# A helical minibinder against polyhydroxyalkanoic acid synthase

A tyrosine on a loop between two strands is the landmark of this site on polyhydroxyalkanoic acid synthase from Planctomycetota. Beside it runs a hydrophobic groove, formed by the strands and their flanking helices, with charged residues gathered toward the far end. The 88-residue binder lays its first helix along the groove and brings its second up to the tyrosine.

Target sequence, possibly one domain of the enzyme: MPAFKTEVPHSLGKDAATQRLKDFLDRIAEHYKDQISHLEGDWDENVLTFSLTTYGFTITGKLTVEEDAARVEGQLPLAAVAFRGRIEQSIADELRQELERPA

Starting binder: NDSASQEAAAHLSFHKLLHILGQANFQARLAAARRRRRRALEEGDEEEAEEAEEEEEEVEAEMRRFQRRQRRRLRRFLREMREQQQQQ

A model of the two together, with the target as the first chain:
Amino acid sequence: MPAFKTEVPHSLGKDAATQRLKDFLDRIAEHYKDQISHLEGDWDENVLTFSLTTYGFTITGKLTVEEDAARVEGQLPLAAVAFRGRIEQSIADELRQELERPA
Amino acid sequence: NDSASQEAAAHLSFHKLLHILGQANFQARLAAARRRRRRALEEGDEEEAEEAEEEEEEVEAEMRRFQRRQRRRLRRFLREMREQQQQQ
């Protein structure tokens, strides 16, 4: 299975960054629900285990929030492997924008 | 308002991610239909080649509809974000 991973630094600390990402991901899920066939997510403190199905593709993985970084790693379907770099960059851009957003 | 602008940028990045995934799906399906047609022609199976060509055309039509829908969603999203900024 092809893997993907990305890491984004932040200066919020683990607890604040975790709460901010929880709130952000809830807003994203609601806003894009007509494009998402299936979304599962389970937070265990600072670690999210997720599964997202959209346009017939299922992406799975973990988001781990550390004191000074947020890290995503997961699996892509084979058909998406040519897009891995774009997918990683898109996720990184998304996390960076939210973690750098003023309170 | 920088906070609203940065939130809109994060949403736009997620919209781009969804578009990339849809593109990947359609390109994979299109490649499969083209392989099916190529194999049928190599085997001299004209009926299978016609069916594969019809499948290819159907996938291409679906891809064009998907691309149009994504453009409409993006325009709608950008209009909504402009309206939110004007209210702040």
């Amino acid at each position: 299975m092809p893997a993907f991973k990305t890491e984004v630094p932040h200066s919020l600390g683990k607890d604040a960054a975790t709460q901010r990402l929880k709130d952000f991901l809830d807003r994203i899920a609601e806003h894009y629900k007509d494009q998402i066939s299936h979304l599962e997510g389970d937070w265990d403190e600072n670690v999210l285990t997720f599964s997202l199905t959209t346009y017939g593709f299922t992406i799975t993985g973990k988001l781990t929030v550390e004191e000074d970084a947020a890290r995503v790693e997961g699996q892509l379907p084979l058909a998406a492997v040519a897009f891995r770099g774009r997918i990683e960059q898109s996720i990184a851009d998304e996390l960076r924008q939210e973690l750098e957003r003023p309170a | 308002n920088d906070s609203a602008s940065q939130e809109a940028a994060a949403h736009l990045s997620f919209h781009k991610l969804l578009h990339i995934l849809g593109q990947a799906n359609f390109q994979a399906r299109l490649a499969a239909a083209r392989r099916r047609r190529r194999r049928a022609l190599e085997e001299g199976d004209e009926e299978e080649a016609e069916e594969a060509e019809e499948e290819e055309e159907e996938v291409e039509a679906e891809m064009r509809r998907f691309q149009r829908r994504q453009r409409r969603r993006l325009r709608r999203f950008l209009r909504e974000m402009r309206e939110q900024q004007q209210q702040q």

Every structure and every effect on binding here is computed rather than measured. Each trial makes substitutions in the reference, meaning the best design so far, and is judged against it.

## The charged end and the groove beside it

Trial 1 makes S13A. Binder S13, on the first helix, hydrogen-bonds through its backbone to target S90 and rests against target E94. If tested, S13A is predicted to come out ahead of the starting design, and it becomes the reference. The alanine lies against target D93 and E94. Its strong helical preference, and a methyl group that is easier to bury than a hydroxyl, probably account for the gain.

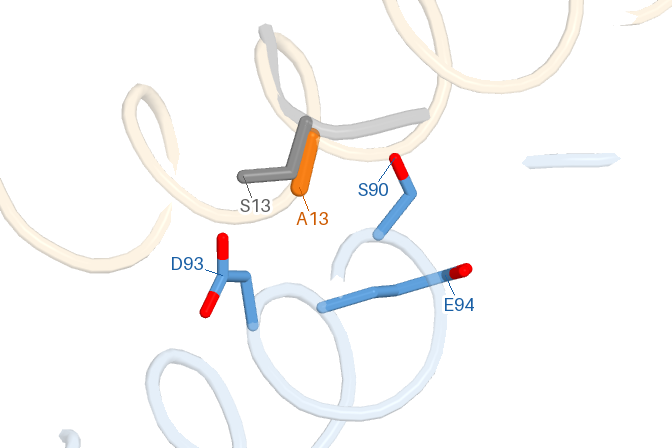
S13A, with the old side chain in gray, the new one in orange, and target S90, D93 and E94 in blue. In every panel, a dashed line is a polar contact in that particular model; the description keeps to bonds found in a majority of the models.

Trial 2 combines Q6R, L21A, F26Y and L30I. Binder Q6 touches target R101 and hydrogen-bonds to its backbone, binder L21 sits among target T54, I59 and I87, and the other two positions make no lasting contact. Predicted affinity improves greatly over the reference, and all four substitutions are kept.

Binder R6 forms a salt bridge with target E100 and hydrogen-bonds to that residue's backbone and to target Q97. Binder A21 meets target F57, while binder Y26 and I30 stay off the interface. Elsewhere, binder D2 reaches target P102 and binder Q70 bonds to target Q35. The arginine's polar network is an attractive explanation, but the smaller residue at 21 may also let the helix settle, and the trial cannot separate them.

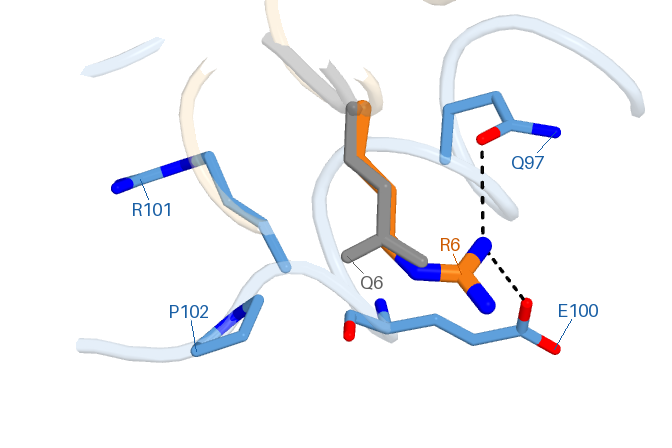
Q6R beside target Q97, E100, R101 and P102.

Trial 3 makes A13R, replacing the methyl group that lies against target D93 and E94. With A13R, the binder is expected to hold the target far less firmly, so the reference stands. No reliable bound arrangement emerges. Two neighboring acids would seem to invite an arginine, but perhaps it cannot pair with them well enough to repay partly burying its charge.

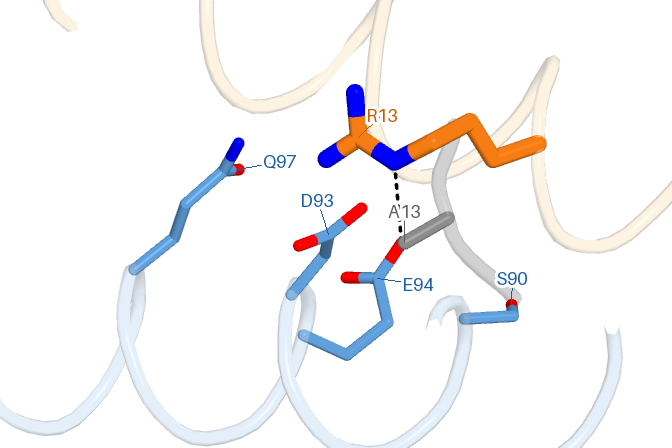
A13R with target S90, D93, E94 and Q97.

Trial 4 brings together S3K, F14Y, L17V and I20M. Binder S3 hydrogen-bonds to target R101 and the backbone of P102. The others line the groove: F14 against target I28, Y32, I36, L52 and E94, L17 against target I87 and S90, and I20 against target F83, R86 and I87. If tested, this set is predicted to fall far behind the reference, and it is dropped. The binder can no longer be placed with confidence. A buried hydroxyl at 14 or a shorter, branched side chain at 17 could spoil the fit, though no single substitution can be blamed.

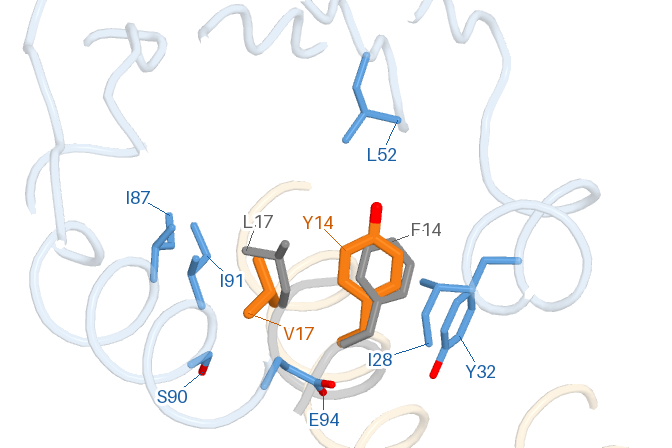
F14Y and L17V among target I28, Y32, L52, I87, S90, I91 and E94.

Trial 5 pairs R6E with A21L. Binder R6 engages target Q97, E100 and R101, and binder A21 touches target F57. Computed affinity drops sharply, and neither substitution is kept. The glutamate lies against target R101 and P102 without the arginine's bonds, and binder D2 and S3 let go of target P102. The leucine returns to target T54, I59 and I87. An acid near target E100 is plausibly unfavorable, but the restored bulk at 21 may share the responsibility.

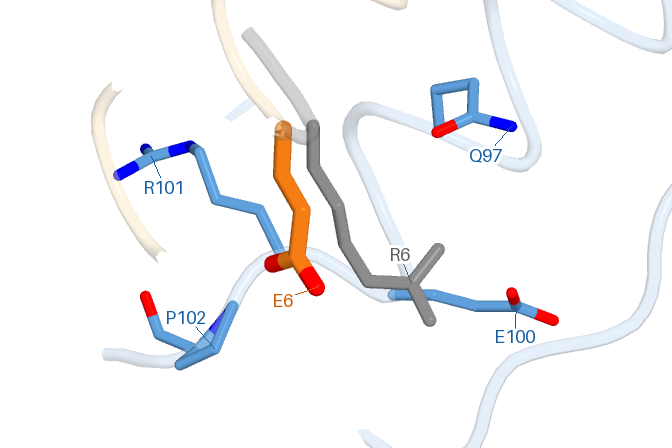
R6E near target Q97, E100, R101 and P102.

## Along the first helix and its margins

Trial 6 makes A28G, farther along the first helix, where the alanine only grazes target A79. With A28G, the modelled grip is much weaker, so alanine stays. Glycine grazes the same residue, and distant binder R6 loses its bond to the backbone of target E100. The local contacts do not explain so large a loss; glycine's flexibility may destabilize the helix.

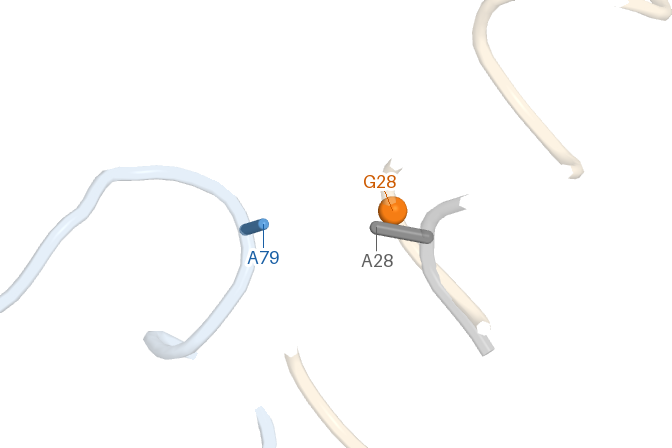
A28G next to target A79.

Trial 7 combines A13L and R73N. Binder A13 faces target D93 and E94, while binder R73, on the second helix, hydrogen-bonds to target Q35 and the loop tyrosine, Y55. In a test, the pair would be expected to trail the reference badly, and it is set aside. The complex has no dependable geometry. Asparagine is probably too short to replace the arginine's bonds, although the leucine's own effect is unknown.

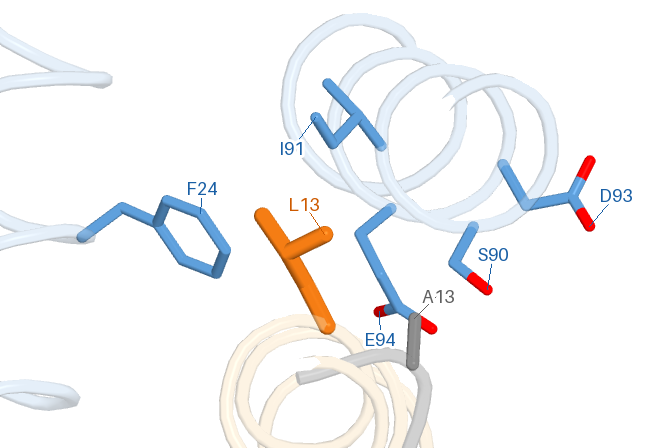
A13L surrounded by target F24, S90, I91, D93 and E94.

Trial 8 joins S3E to A13R, altering the serine that bonds to target R101 and P102 and the alanine beside target D93 and E94. Predicted affinity is greatly diminished, and the reference is unchanged. The binder's position is again uncertain. Since A13R alone produces a large loss, this says little about glutamate at 3.

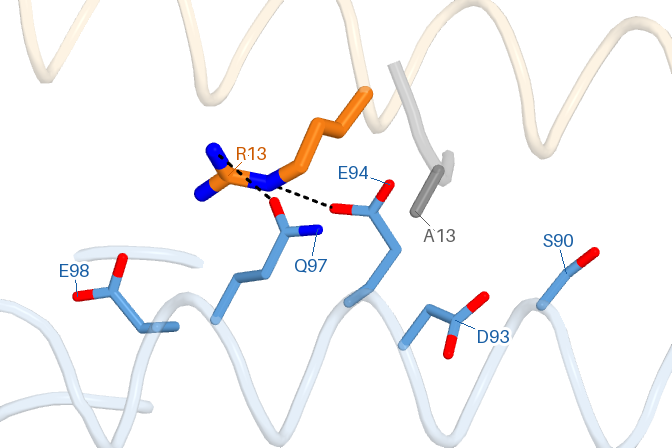
A13R facing target S90, D93, E94, Q97 and E98.

Trial 9 makes A10V, where the alanine sits against target F24. With A10V, the binder is predicted to hold on far less firmly, and the substitution is discarded. Valine keeps that contact and adds target Q97 and E98. Binder H11 gains a bond to target Y32 but leaves target I28, and binder S3 loses its bonds to target R101 and P102. The branched side chain seems to nudge the helix out of its seat, so that touching more locally costs contacts elsewhere.

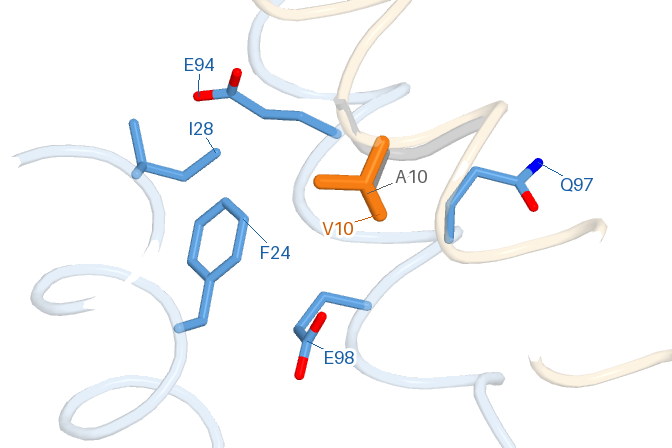
A10V among target F24, I28, E94, Q97 and E98.

Trial 10 combines A10R and L17Q. Binder A10 meets target F24, and binder L17 meets target I87 and S90. If tested, the pair is expected to finish far behind the reference, and it is not kept. There is no trustworthy placement to inspect. Both substitutions put polar groups against largely hydrophobic surface, and either might be enough to explain the loss.

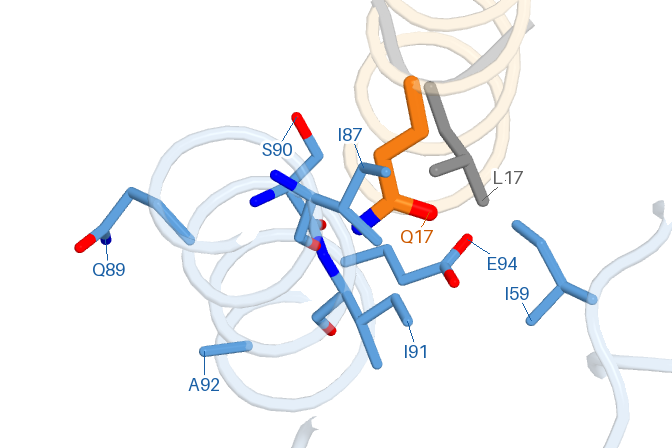
L17Q, laid onto the earlier design's pose, with target I59, I87, S90, I91 and E94.

## The tyrosine edge and the second helix

Trial 11 makes L18T. This first-helix leucine nestles among target Y32, Q35 and T54. Modelled affinity falls steeply, so leucine is retained. The variant finds no convincing position on the target. Threonine is shorter, more polar and less comfortable in a helix, and it probably leaves this part of the groove underfilled.

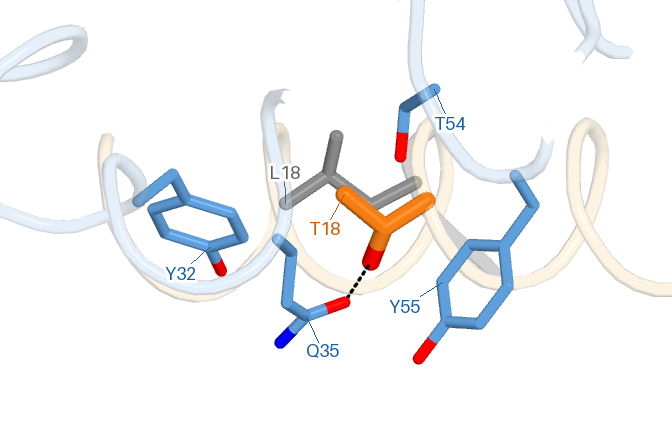
L18T with target Y32, Q35, T54 and Y55.

Trial 12 pairs E7D with F66Y. Binder E7 forms a salt bridge with target R27, and binder F66, on the second helix, leans on target Y55. With both substitutions, the computed hold is far looser, and the reference stands. How this variant would sit is unresolved. Each change looks conservative, but the shorter acid may miss its partner, or the added hydroxyl may disturb the ring's packing.

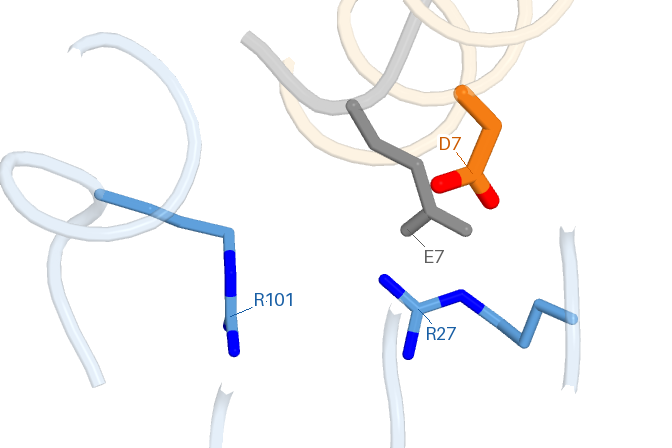
E7D near target R27 and R101.

Trial 13 makes A21S and F77Y. Binder A21 contacts target F57, while binder F77 just brushes target H31. If tested, this variant is predicted to come out behind the reference, and it is dropped. The serine hydrogen-bonds to target T54 in place of the contact with target F57, and the tyrosine remains marginal. The new bond may not repay the cost of burying a hydroxyl, though F77Y could also contribute.

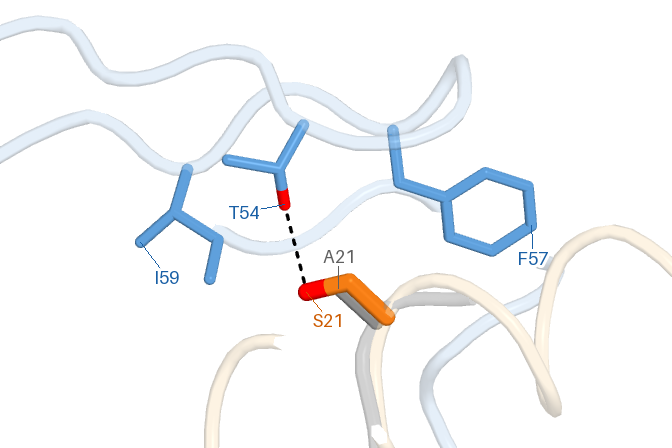
A21S beside target T54, F57 and I59.

Trial 14 makes M63Y, at a second-helix position with no persistent target contact. Predicted affinity improves, and the variant becomes the reference. The tyrosine makes no lasting contact either, so the interface does not explain the gain. It might help the binder's helices support each other.

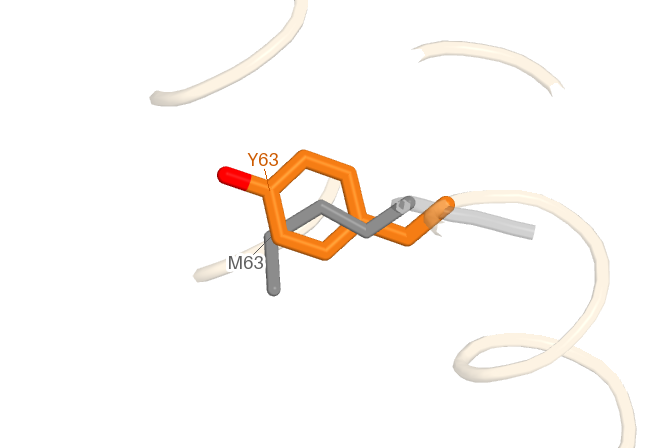
M63Y, with no target residue near enough to be drawn.

## The groove floor and its polar rim

Trial 15 combines A13R and A28G, replacing the alanine at target D93 and E94 and the one that skims target A79. With this pair, the binder is expected to grip much less firmly, and both alanines stay. No credible complex results. Each substitution is costly alone, and binder Y63 evidently does not rescue the combination.

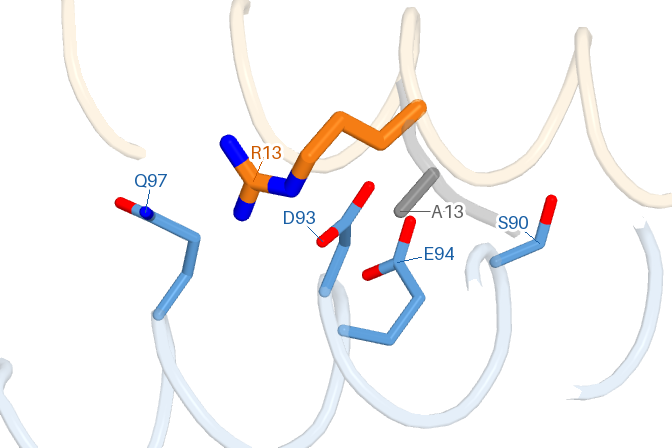
A13R alongside target S90, D93, E94 and Q97.

Trial 16 makes H15M and L17F. Binder H15 lightly touches target Y32, and in the current reference binder L17 contacts target I59, I87, S90 and I91. If tested, the pair is predicted to come out ahead, and both substitutions are carried forward.

The methionine settles against target Y32, and the phenylalanine reaches across the floor to target L52, F57, I59 and I87. Binder H11 gains a hydrogen bond to target Y32, while binder F14 gives up target L52. Fuller hydrophobic packing is the likely reason, whether from the ring, the methionine or both.

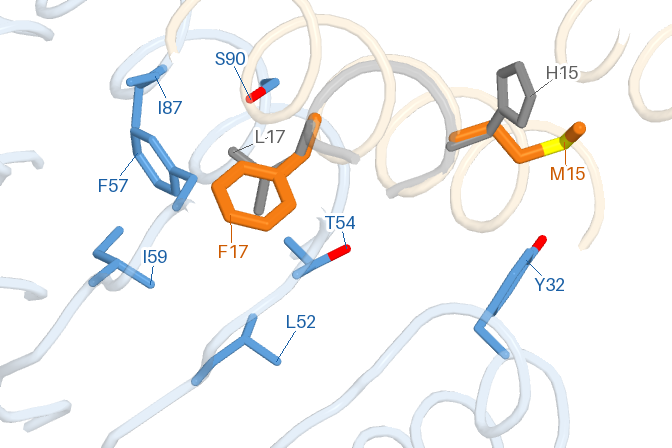
L17F and H15M with target Y32, L52, T54, F57, I59, I87 and S90.

Trial 17 makes A13Y, again at the alanine against target D93 and E94. Computed affinity is about the same, and the reference keeps its alanine. The tyrosine preserves both contacts and extends to target Q97. Binder R6 also closes on target Q97 but loses its bond to the backbone of target E100, so gains and losses may cancel. A large ring can fit here, at least in this background, which suggests that size alone does not explain the arginine result.

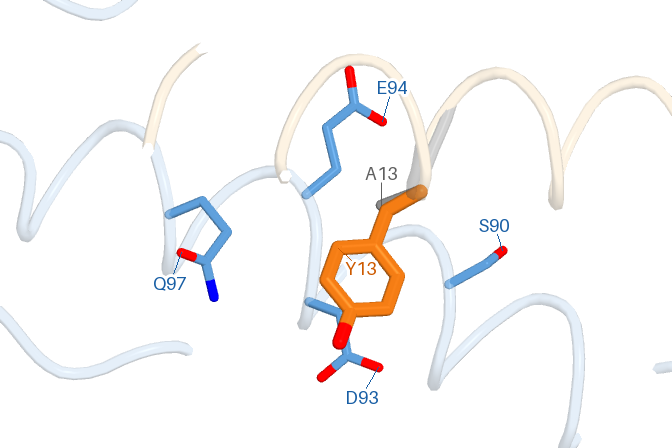
A13Y against target S90, D93, E94 and Q97.

Trial 18 makes D2W, near the binder's N terminus, where the aspartate touches target P102. With D2W, the binder is predicted to hold the target less firmly, so aspartate stays. Tryptophan touches the same proline, but binder S3 and R6 lose their bonds to the target backbone, and binder E7 loses a salt bridge with target R101. The bulky ring appears to unsettle this polar network without finding a new partner.

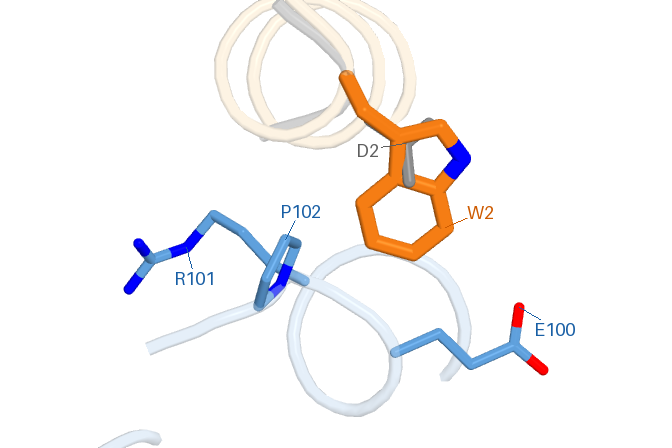
D2W near target E100, R101 and P102.

## The interface as a whole

The best design overall comes from trial 16 and carries Q6R, S13A, H15M, L17F, L21A, F26Y, L30I and M63Y. It is predicted to bind far better than the starting design, and its interface is modelled with confidence.

Final binder: NDSASREAAAHLAFMKFLHIAGQANYQARIAAARRRRRRALEEGDEEEAEEAEEEEEEVEAEYRRFQRRQRRRLRRFLREMREQQQQQ

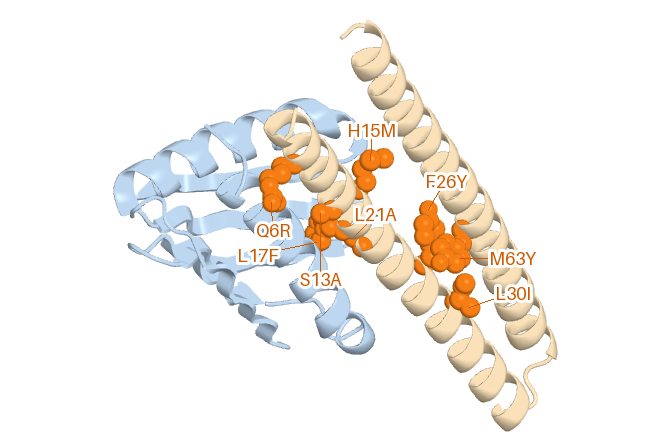
The final complex, with the target in pale blue, the binder in pale orange, and side chains that differ from the start as orange spheres.

The predictions favor a stable first helix with large hydrophobic side chains in the groove: binder F14 and M15 at target Y32, binder F17 on the floor, binder L18 by target T54, and binder I20 against target F83 and I87. Of these, only leucine at 18 is supported by a single substitution. Alanine is favored at binder positions 10, 13 and 28, and less certainly at 21, with tyrosine also tolerated at 13.

Around that core, the favored design uses binder S3, R6 and E7 to engage the target's C-terminal stretch and R27, while binder F66, Q70 and R73 gather around target Y55. Tyrosine is preferred at binder position 63, for reasons the contacts leave open. The predictions argue against valine at 10, arginine at 13, threonine at 18, glycine at 28 and tryptophan at 2. More tentatively, since those substitutions come in combinations, they also discourage adding polar groups in the groove or shortening the charged side chains that reach its rim.